The target is a DUF2288 family protein from Oligoflexus.

Target sequence: MSQNPELELRPKLAAEVDIAPWSALVRHFAFGRVYVVRPPWDILDAALALHRDDKAAVQEAMTQKRLEQPHDEEVQAWVTTNANFDVLVISPFVLIQVQNDRQT

Starting nanobody, numbered sequentially along the chain: QVQLQESGGGLVQAGGSLRLSCAASGTIFSSDLMGWYRQAPGKEREFVATIGGVGMINYADSVKGRFTISRDNAKNTVYLQMNSLKPEDTAVYYCAVVLRSSLDFLYWGQGTQVTVSS

Here is the predicted structure of the unmutated complex.
Amino acid sequence: MSQNPELELRPKLAAEVDIAPWSALVRHFAFGRVYVVRPPWDILDAALALHRDDKAAVQEAMTQKRLEQPHDEEVQAWVTTNANFDVLVISPFVLIQVQNDRQT
Amino acid sequence: QVQLQESGGGLVQAGGSLRLSCAASGTIFSSDLMGWYRQAPGKEREFVATIGGVGMINYADSVKGRFTISRDNAKNTVYLQMNSLKPEDTAVYYCAVVLRSSLDFLYWGQGTQVTVSS
Repeated sequence: MSQNPELELRPKLAAEVDIAPWSALVRHFAFGRVYVVRPPWDILDAALALHRDDKAAVQEAMTQKRLEQPHDEEVQAWVTTNANFDVLVISPFVLIQVQNDRQT
Repeated sequence: QVQLQESGGGLVQAGGSLRLSCAASGTIFSSDLMGWYRQAPGKEREFVATIGGVGMINYADSVKGRFTISRDNAKNTVYLQMNSLKPEDTAVYYCAVVLRSSLDFLYWGQGTQVTVSS
């Protein structure tokens, strides 16, 4: 059995990941709360960094474009296709990852 | 409960500048999301800029490079420096906060009018 709740954080966050189409996310994008997670990060890497308030990891990821706001061009494509995303809320942020960008 | 008060709006010529301020009463932490939103007559309210913890800043594409958001946590105040203003920036500008502890609630200010004449 686990004796350290922090060692169980990643599985707990993984259980909270949902799948949602862009149409369900657009209001959060309109509020400026949406961040896209890009390889080599997966959505849990981002969630852990935010949960832990790891400023260095978050700033590095934003500099490397592994965590960033959606670009207008890709949002237009997502509106057209109503793409599905992995979604995880780490308040006040909504993290999304395109399903074909998942790490394997 | 948080209450927000905007100031700094007004009438300005195209190409000019304004600086908006938003003072918060109540407890605000540096990890809370604060931002600026605007609503022009007959349009939906749209996000302009947000600033969150760990330096997470977003801008709407329409204002990137012209507007700068900043915050002074000691004063519980967020600012929007607006440069190179265009007539299409004319709107009521609202300050808002999303508390880290409150997932889906925005607390809104009363709004301040910005009018950009050509």

The effect of each mutation is inferred from a predicted interface, so structures and outcomes alike are computed, not measured.

## Candidate 1: N58L + L103P

The binder's N58, in CDR2, hydrogen-bonds to target Y35 and the G32 backbone and rests against Y35 and Q69. In CDR3, the backbone of L103 hydrogen-bonds to target R33.

Predicted affinity is higher, and this candidate becomes the running best. L58 gives up the hydrogen bonds and lies against target G32, Y35 and Q69, while P103 meets target S91. Nonpolar contact beside the tyrosine ring may be worth more than the lost bonds, and proline may stiffen CDR3, but this pair cannot separate the two effects.

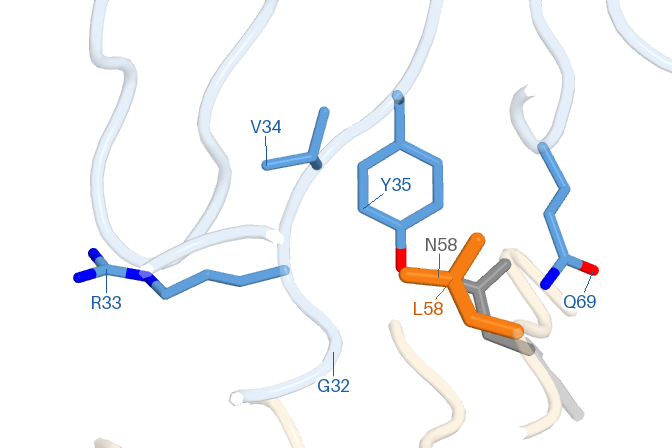
N58L beside target G32, Y35 and Q69, with the old side chain gray, the new one orange and target residues blue. Throughout, dashed lines are the polar contacts of just the one model drawn; the text goes by what most predictions agree on, which may be fewer bonds.

## Candidate 2: M56L

M56, in CDR2, sits in a hydrophobic patch formed by target Y35, L50, V58, L67 and F93, and its backbone hydrogen-bonds to Y35.

The mutation is predicted to be strongly deleterious, leaving no reliable binding pose. Leucine is also hydrophobic, so the likely problem is shape: its shorter, branched side chain may not fit where flexible methionine does.

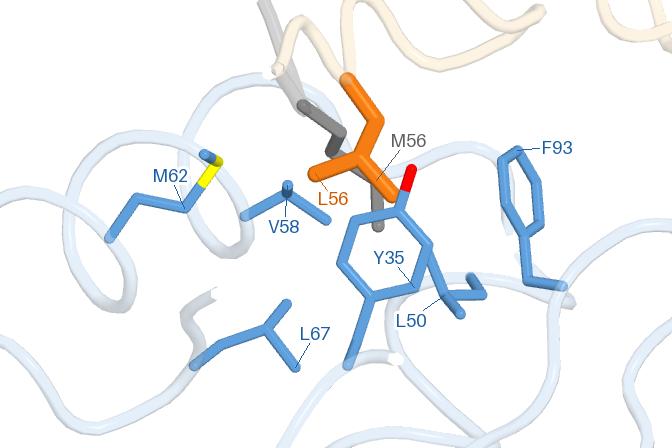
M56L among target Y35, L50, V58, L67 and F93.

## Candidate 3: V54E + R100L

V54, in CDR2, touches target K55 and V58, while R100, in CDR3, leans on target P92.

Predicted affinity is much lower, and the binder cannot be placed with confidence. Glutamate might pair with target K55, but it also brings a negative charge near target D53 and D54. Either that or the loss of arginine could be responsible.

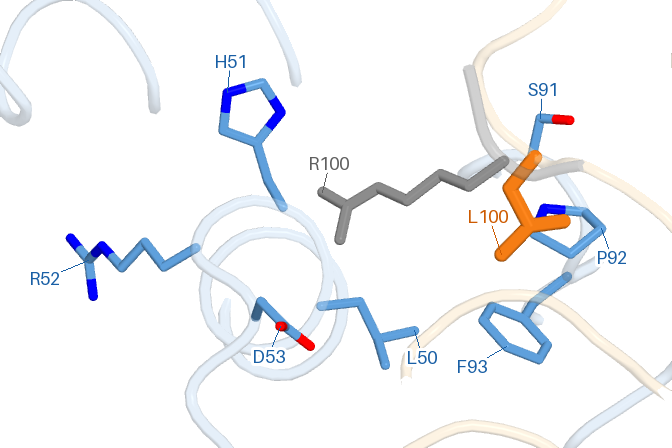
R100L overlaid on the earlier design's pose, near target D53, S91 and P92.

## Candidate 4: I57N + R100T

I57, in CDR2, only grazes target Y35 and M62, and binder R100 contacts target P92.

Together the mutations are predicted to be highly deleterious, and no dependable pose emerges. Both candidates that replace R100 fare badly, which suggests that the arginine matters, although each carries a second mutation that could explain the loss.

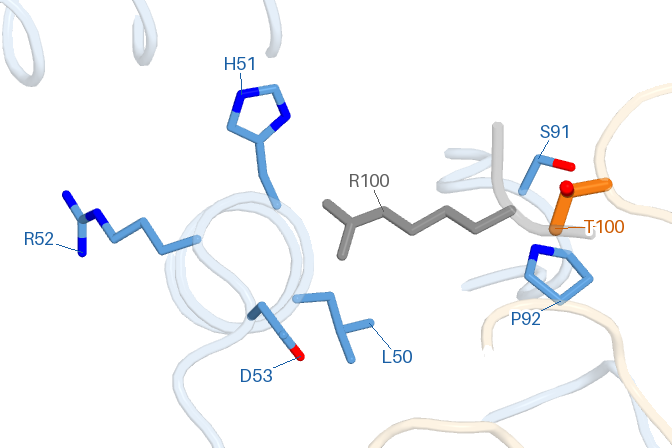
R100T near target L50, D53, S91 and P92.

## Candidate 5: L33A + L58V

L33, in CDR1, rests on target P92, and binder L58 covers target G32, Y35 and Q69.

This candidate has far lower predicted affinity, with a complex too uncertain to read contacts from. Both mutations shorten a hydrophobic side chain, so either may leave a gap at the interface.

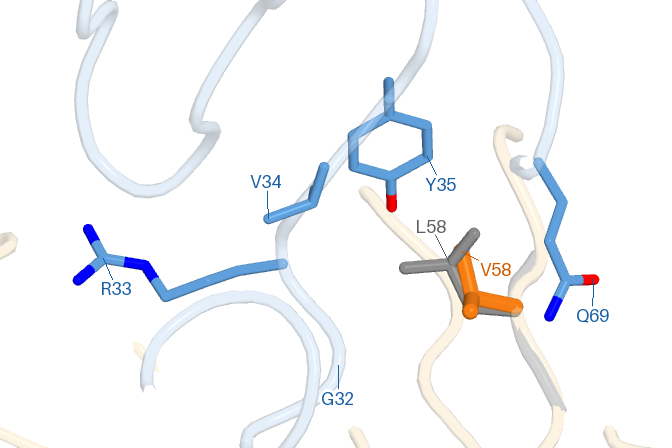
L58V overlaid on the earlier design's pose, beside target G32, Y35 and Q69.

## Candidate 6: V54M

The short side chain of binder V54 reaches target K55 and V58.

Methionine is predicted to be beneficial and joins N58L + L103P in the running best. M54 lies against target L50, D53 and K55, with a hydrogen bond from its backbone to Q59. Its extra length probably lets it reach nonpolar L50 without adding charge to an already charged neighborhood.

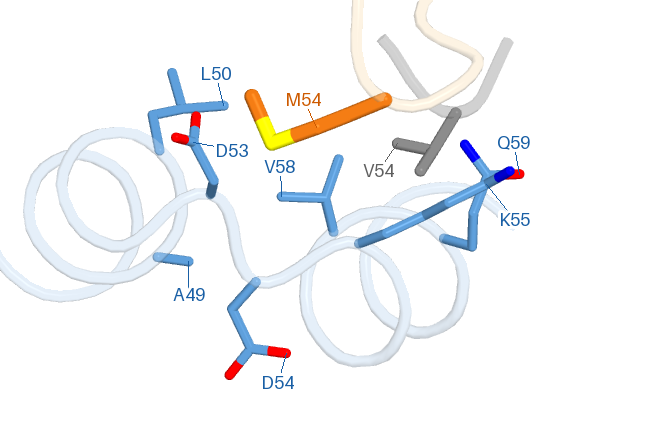
V54M among target L50, D53, K55, V58 and Q59.

## Candidate 7: M56L

With M54 now nearby, binder M56 contacts target Y35, L50, V58 and F93.

Predicted affinity is lower, though this time there is a pose to inspect. L56 keeps target Y35, V58 and F93 and adds M62 and a backbone hydrogen bond to Y35, but it loses L50. Binder L58 also picks up target R33. These gains apparently do not make up for methionine's reach into the patch.

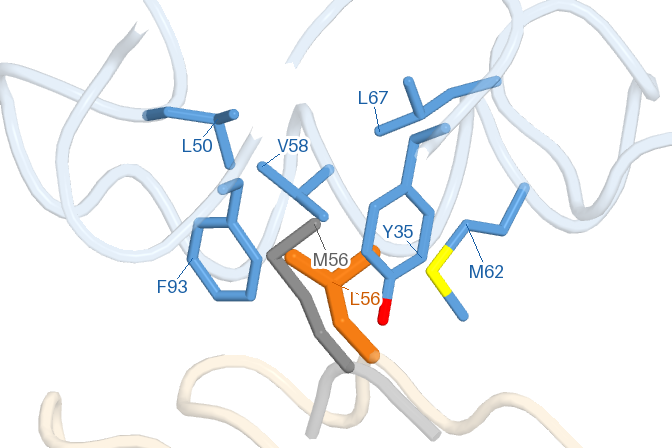
M56L among target Y35, L50, V58, M62 and F93.

## Candidate 8: L58V + L106E

Binder L58 touches target G32, Y35 and Q69, and L106, in CDR3, sits against target F31.

The pair is predicted to be deleterious. V58 no longer reaches target G32, and binder T50 loses its hydrogen bond to that residue's backbone. E106 still contacts target F31, now joined by framework W108. Valine may be too short, and a carboxylate is a poor partner for a phenyl ring, so either mutation could contribute.

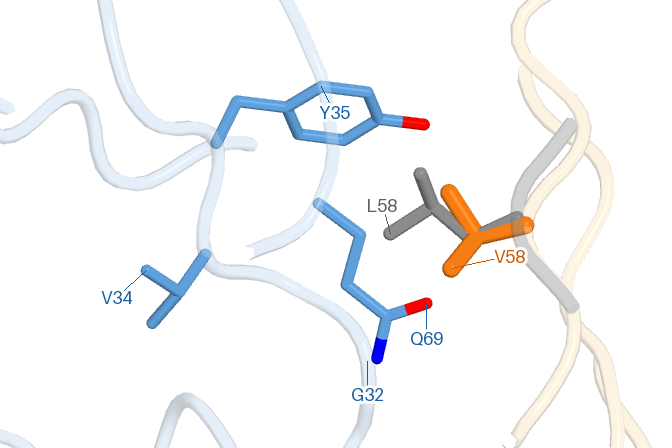
L58V beside target G32, Y35 and Q69.

## Candidate 9: M54Y

Binder M54 lies along target L50, D53 and K55, its backbone hydrogen-bonded to Q59.

With tyrosine, predicted affinity is much lower and no trustworthy pose remains. A broad, rigid ring probably adapts to this surface less well than a slender, flexible chain.

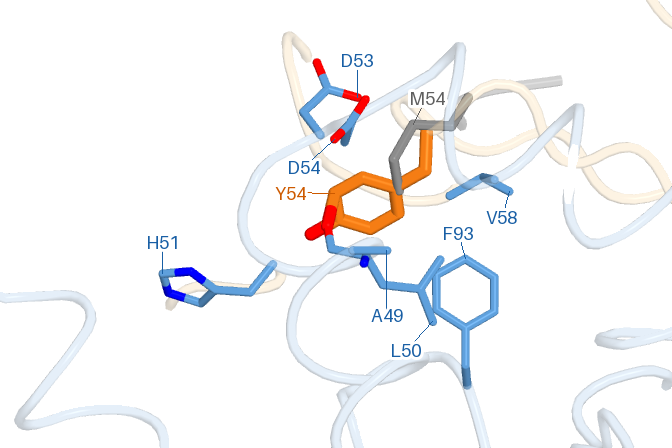
M54Y near target L50, D53, V58 and F93.

## Candidate 10: M54Y + P103L

Binder M54 contacts target L50, D53, K55 and Q59. In the running best, the backbone of binder P103 hydrogen-bonds to target R33.

This combination is predicted to be strongly deleterious. Y54 hydrogen-bonds to target D53 and touches K55 and V58 but loses L50 and Q59, while L103 only brushes target R33, V89 and S91. Binder M56 and R100 gain hydrogen bonds, a reminder that added bonds need not improve a design. Since M54Y alone is already very costly, the share due to P103L is unclear.

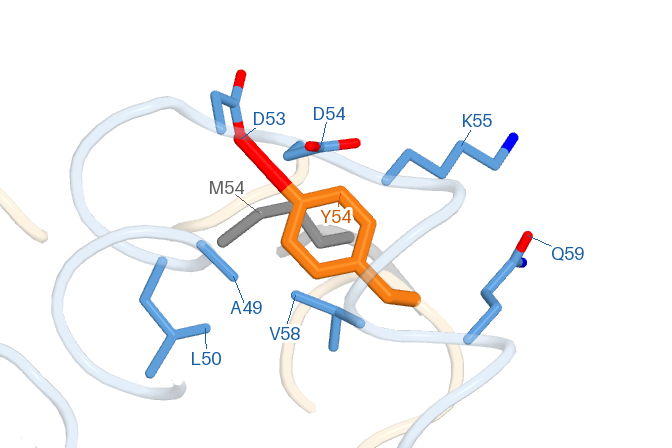
M54Y among target L50, D53, K55, V58 and Q59.

## Candidate 11: L58N

This mutation restores the starting asparagine where binder L58 meets target G32, Y35 and Q69.

The result is lower predicted affinity. N58 recovers its hydrogen bonds to target G32 and Y35, but binder T50 loses both its bond to and its packing against G32. This reversion isolates one mutation from candidate 1 and supports leucine in its own right. Polar groups must shed water to bond across an interface, so asparagine's bonds may bring little net gain.

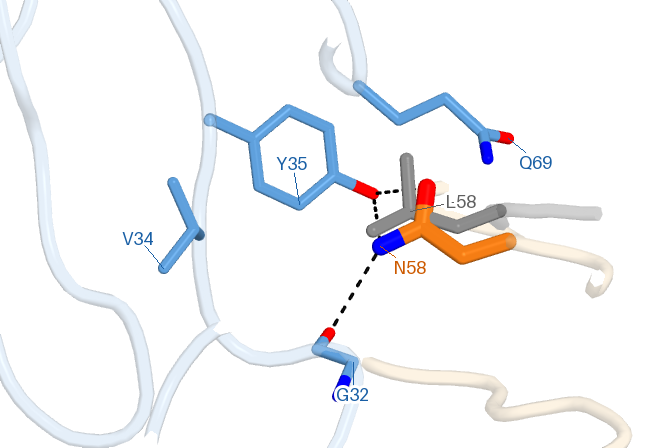
L58N beside target G32, Y35 and Q69.

## Candidate 12: M54Y + L58N

Two CDR2 residues change: M54, which touches target L50, D53 and K55, and L58, which touches target G32, Y35 and Q69.

Predicted affinity is far lower, and the binder finds no convincing placement. Each mutation is unfavorable alone, and nothing suggests that one compensates for the other.

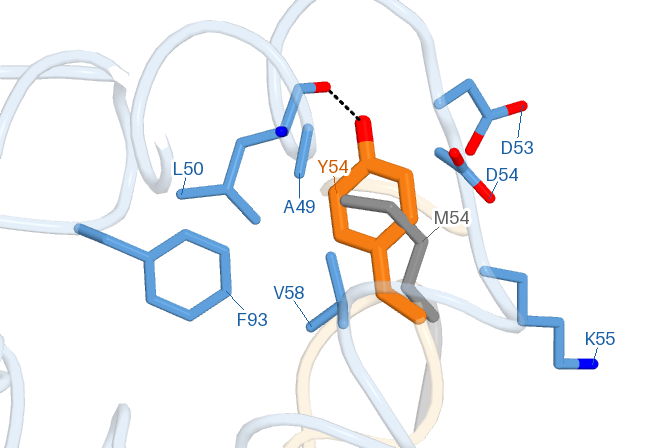
M54Y near target L50, D53, K55 and V58.

## Candidate 13: Y59D

Y59, in CDR2, hydrogen-bonds to target Q69 through its backbone.

The mutation is predicted to be neutral and is not carried forward. D59 keeps the same bond, while binder M56 gains a backbone hydrogen bond to target Y35 and binder L58 a contact with target R33. The tolerance probably arises because the main chain makes the contact here, leaving the side chain freer to vary.

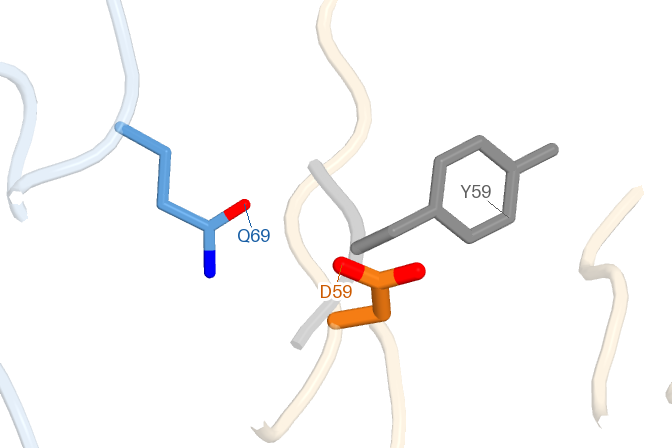
Y59D next to target Q69.

## Candidate 14: L58E + P103N

Binder L58 rests on target G32, Y35 and Q69, and the backbone of binder P103 bonds to target R33.

These mutations are predicted to be severely deleterious, with no reliable complex to examine. Burying a charge against target Y35 could be costly, and removing proline could loosen CDR3, but neither mutation is tested alone.

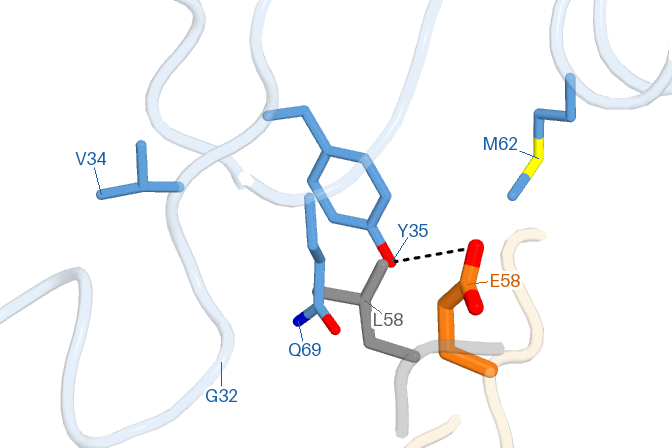
L58E near target G32, Y35, M62 and Q69.

## Candidate 15: S31V

S31, in CDR1, makes only glancing contact with target P92.

Predicted affinity is much lower. V31 has the same marginal contact, and binder W108 gains one with target F31. The contacts do not explain this result.

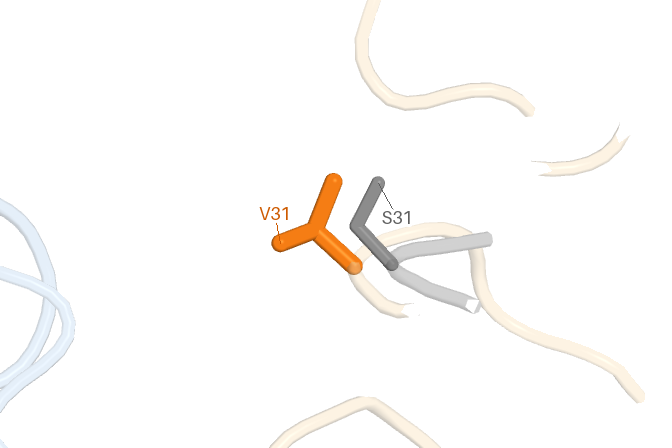
S31V, with no target residue close enough to be drawn.

## Candidate 16: M54L + L58N

Binder M54 contacts target L50, D53, K55 and Q59, while binder L58 contacts target G32, Y35 and Q69.

The double mutation is predicted to be deleterious. L54 preserves methionine's contacts and adds target V58. N58 hydrogen-bonds to target Y35, but both it and binder T50 lose touch with target G32. The loss resembles that from L58N alone, so leucine may be tolerated at position 54, apparently more so than tyrosine in candidate 12.

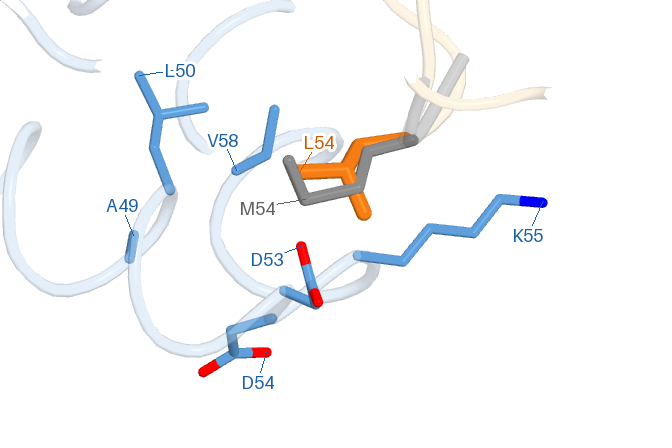
M54L among target L50, D53, K55 and V58.

## Candidate 17: G55N + L106I

G55, in CDR2, hydrogen-bonds through its backbone to target Q59, and binder L106 lies against target F31.

Predicted affinity is higher, and both mutations enter the running best. N55 only skims target Q59, while I106 stays on F31. Elsewhere, binder M54 gains contact with target D54, binder L58 with target R33, and binder V98 with target F31. The loops may be settling more closely onto the target, though neither mutation can be credited alone.

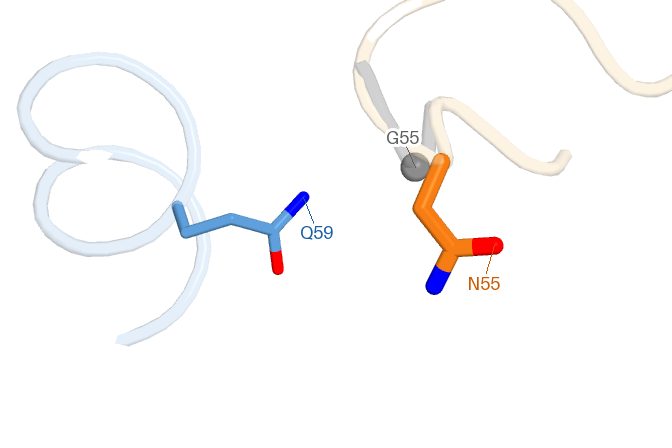
G55N next to target Q59.

## What the predictions favor

Candidate 17 is the overall best, carrying V54M + G55N + N58L + L103P + L106I. Its predicted affinity is much higher than that of the starting nanobody, and its interface is modelled with moderate confidence.

Final sequence: QVQLQESGGGLVQAGGSLRLSCAASGTIFSSDLMGWYRQAPGKEREFVATIGGMNMILYADSVKGRFTISRDNAKNTVYLQMNSLKPEDTAVYYCAVVLRSSPDFIYWGQGTQVTVSS

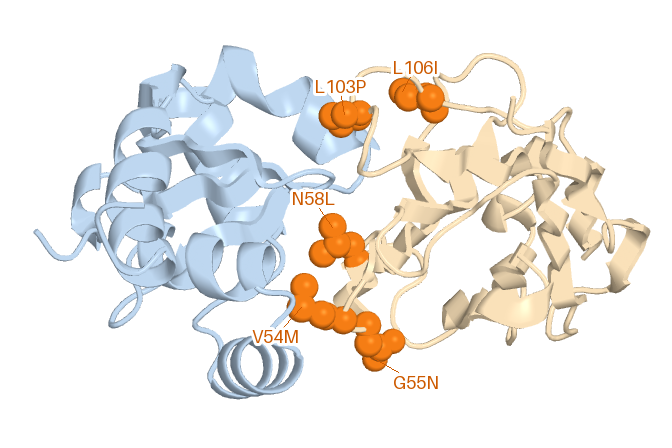
The whole final complex, with the target pale blue, the binder pale orange and side chains that differ from the start as orange spheres.

The predictions chiefly favor nonpolar CDR2 side chains with enough reach. Methionine suits binder position 54, beside target L50, and position 56, in the patch of target Y35, L50, V58 and F93. Leucine suits position 58, over target G32, Y35 and Q69, with binder T50 bonding to G32 alongside it.

Around target F31, the best design gathers binder Y37, F47, V98, I106 and W108, all aromatic or aliphatic. Binder L33 and R100 meet target P92, and R100 also forms a salt bridge with target D53. Keeping these residues, along with binder N55 and P103, is consistent with the predictions, although none is tested alone. Binder position 59 acts through its backbone and accepts aspartate.

In the binder, the predictions disfavor tyrosine at 54, leucine at 56, asparagine at 58 and, for unclear reasons, valine at 31. With evidence only from paired mutations, they also argue against glutamate at 54, 58 or 106, shortening L33 or L58, and replacing R100.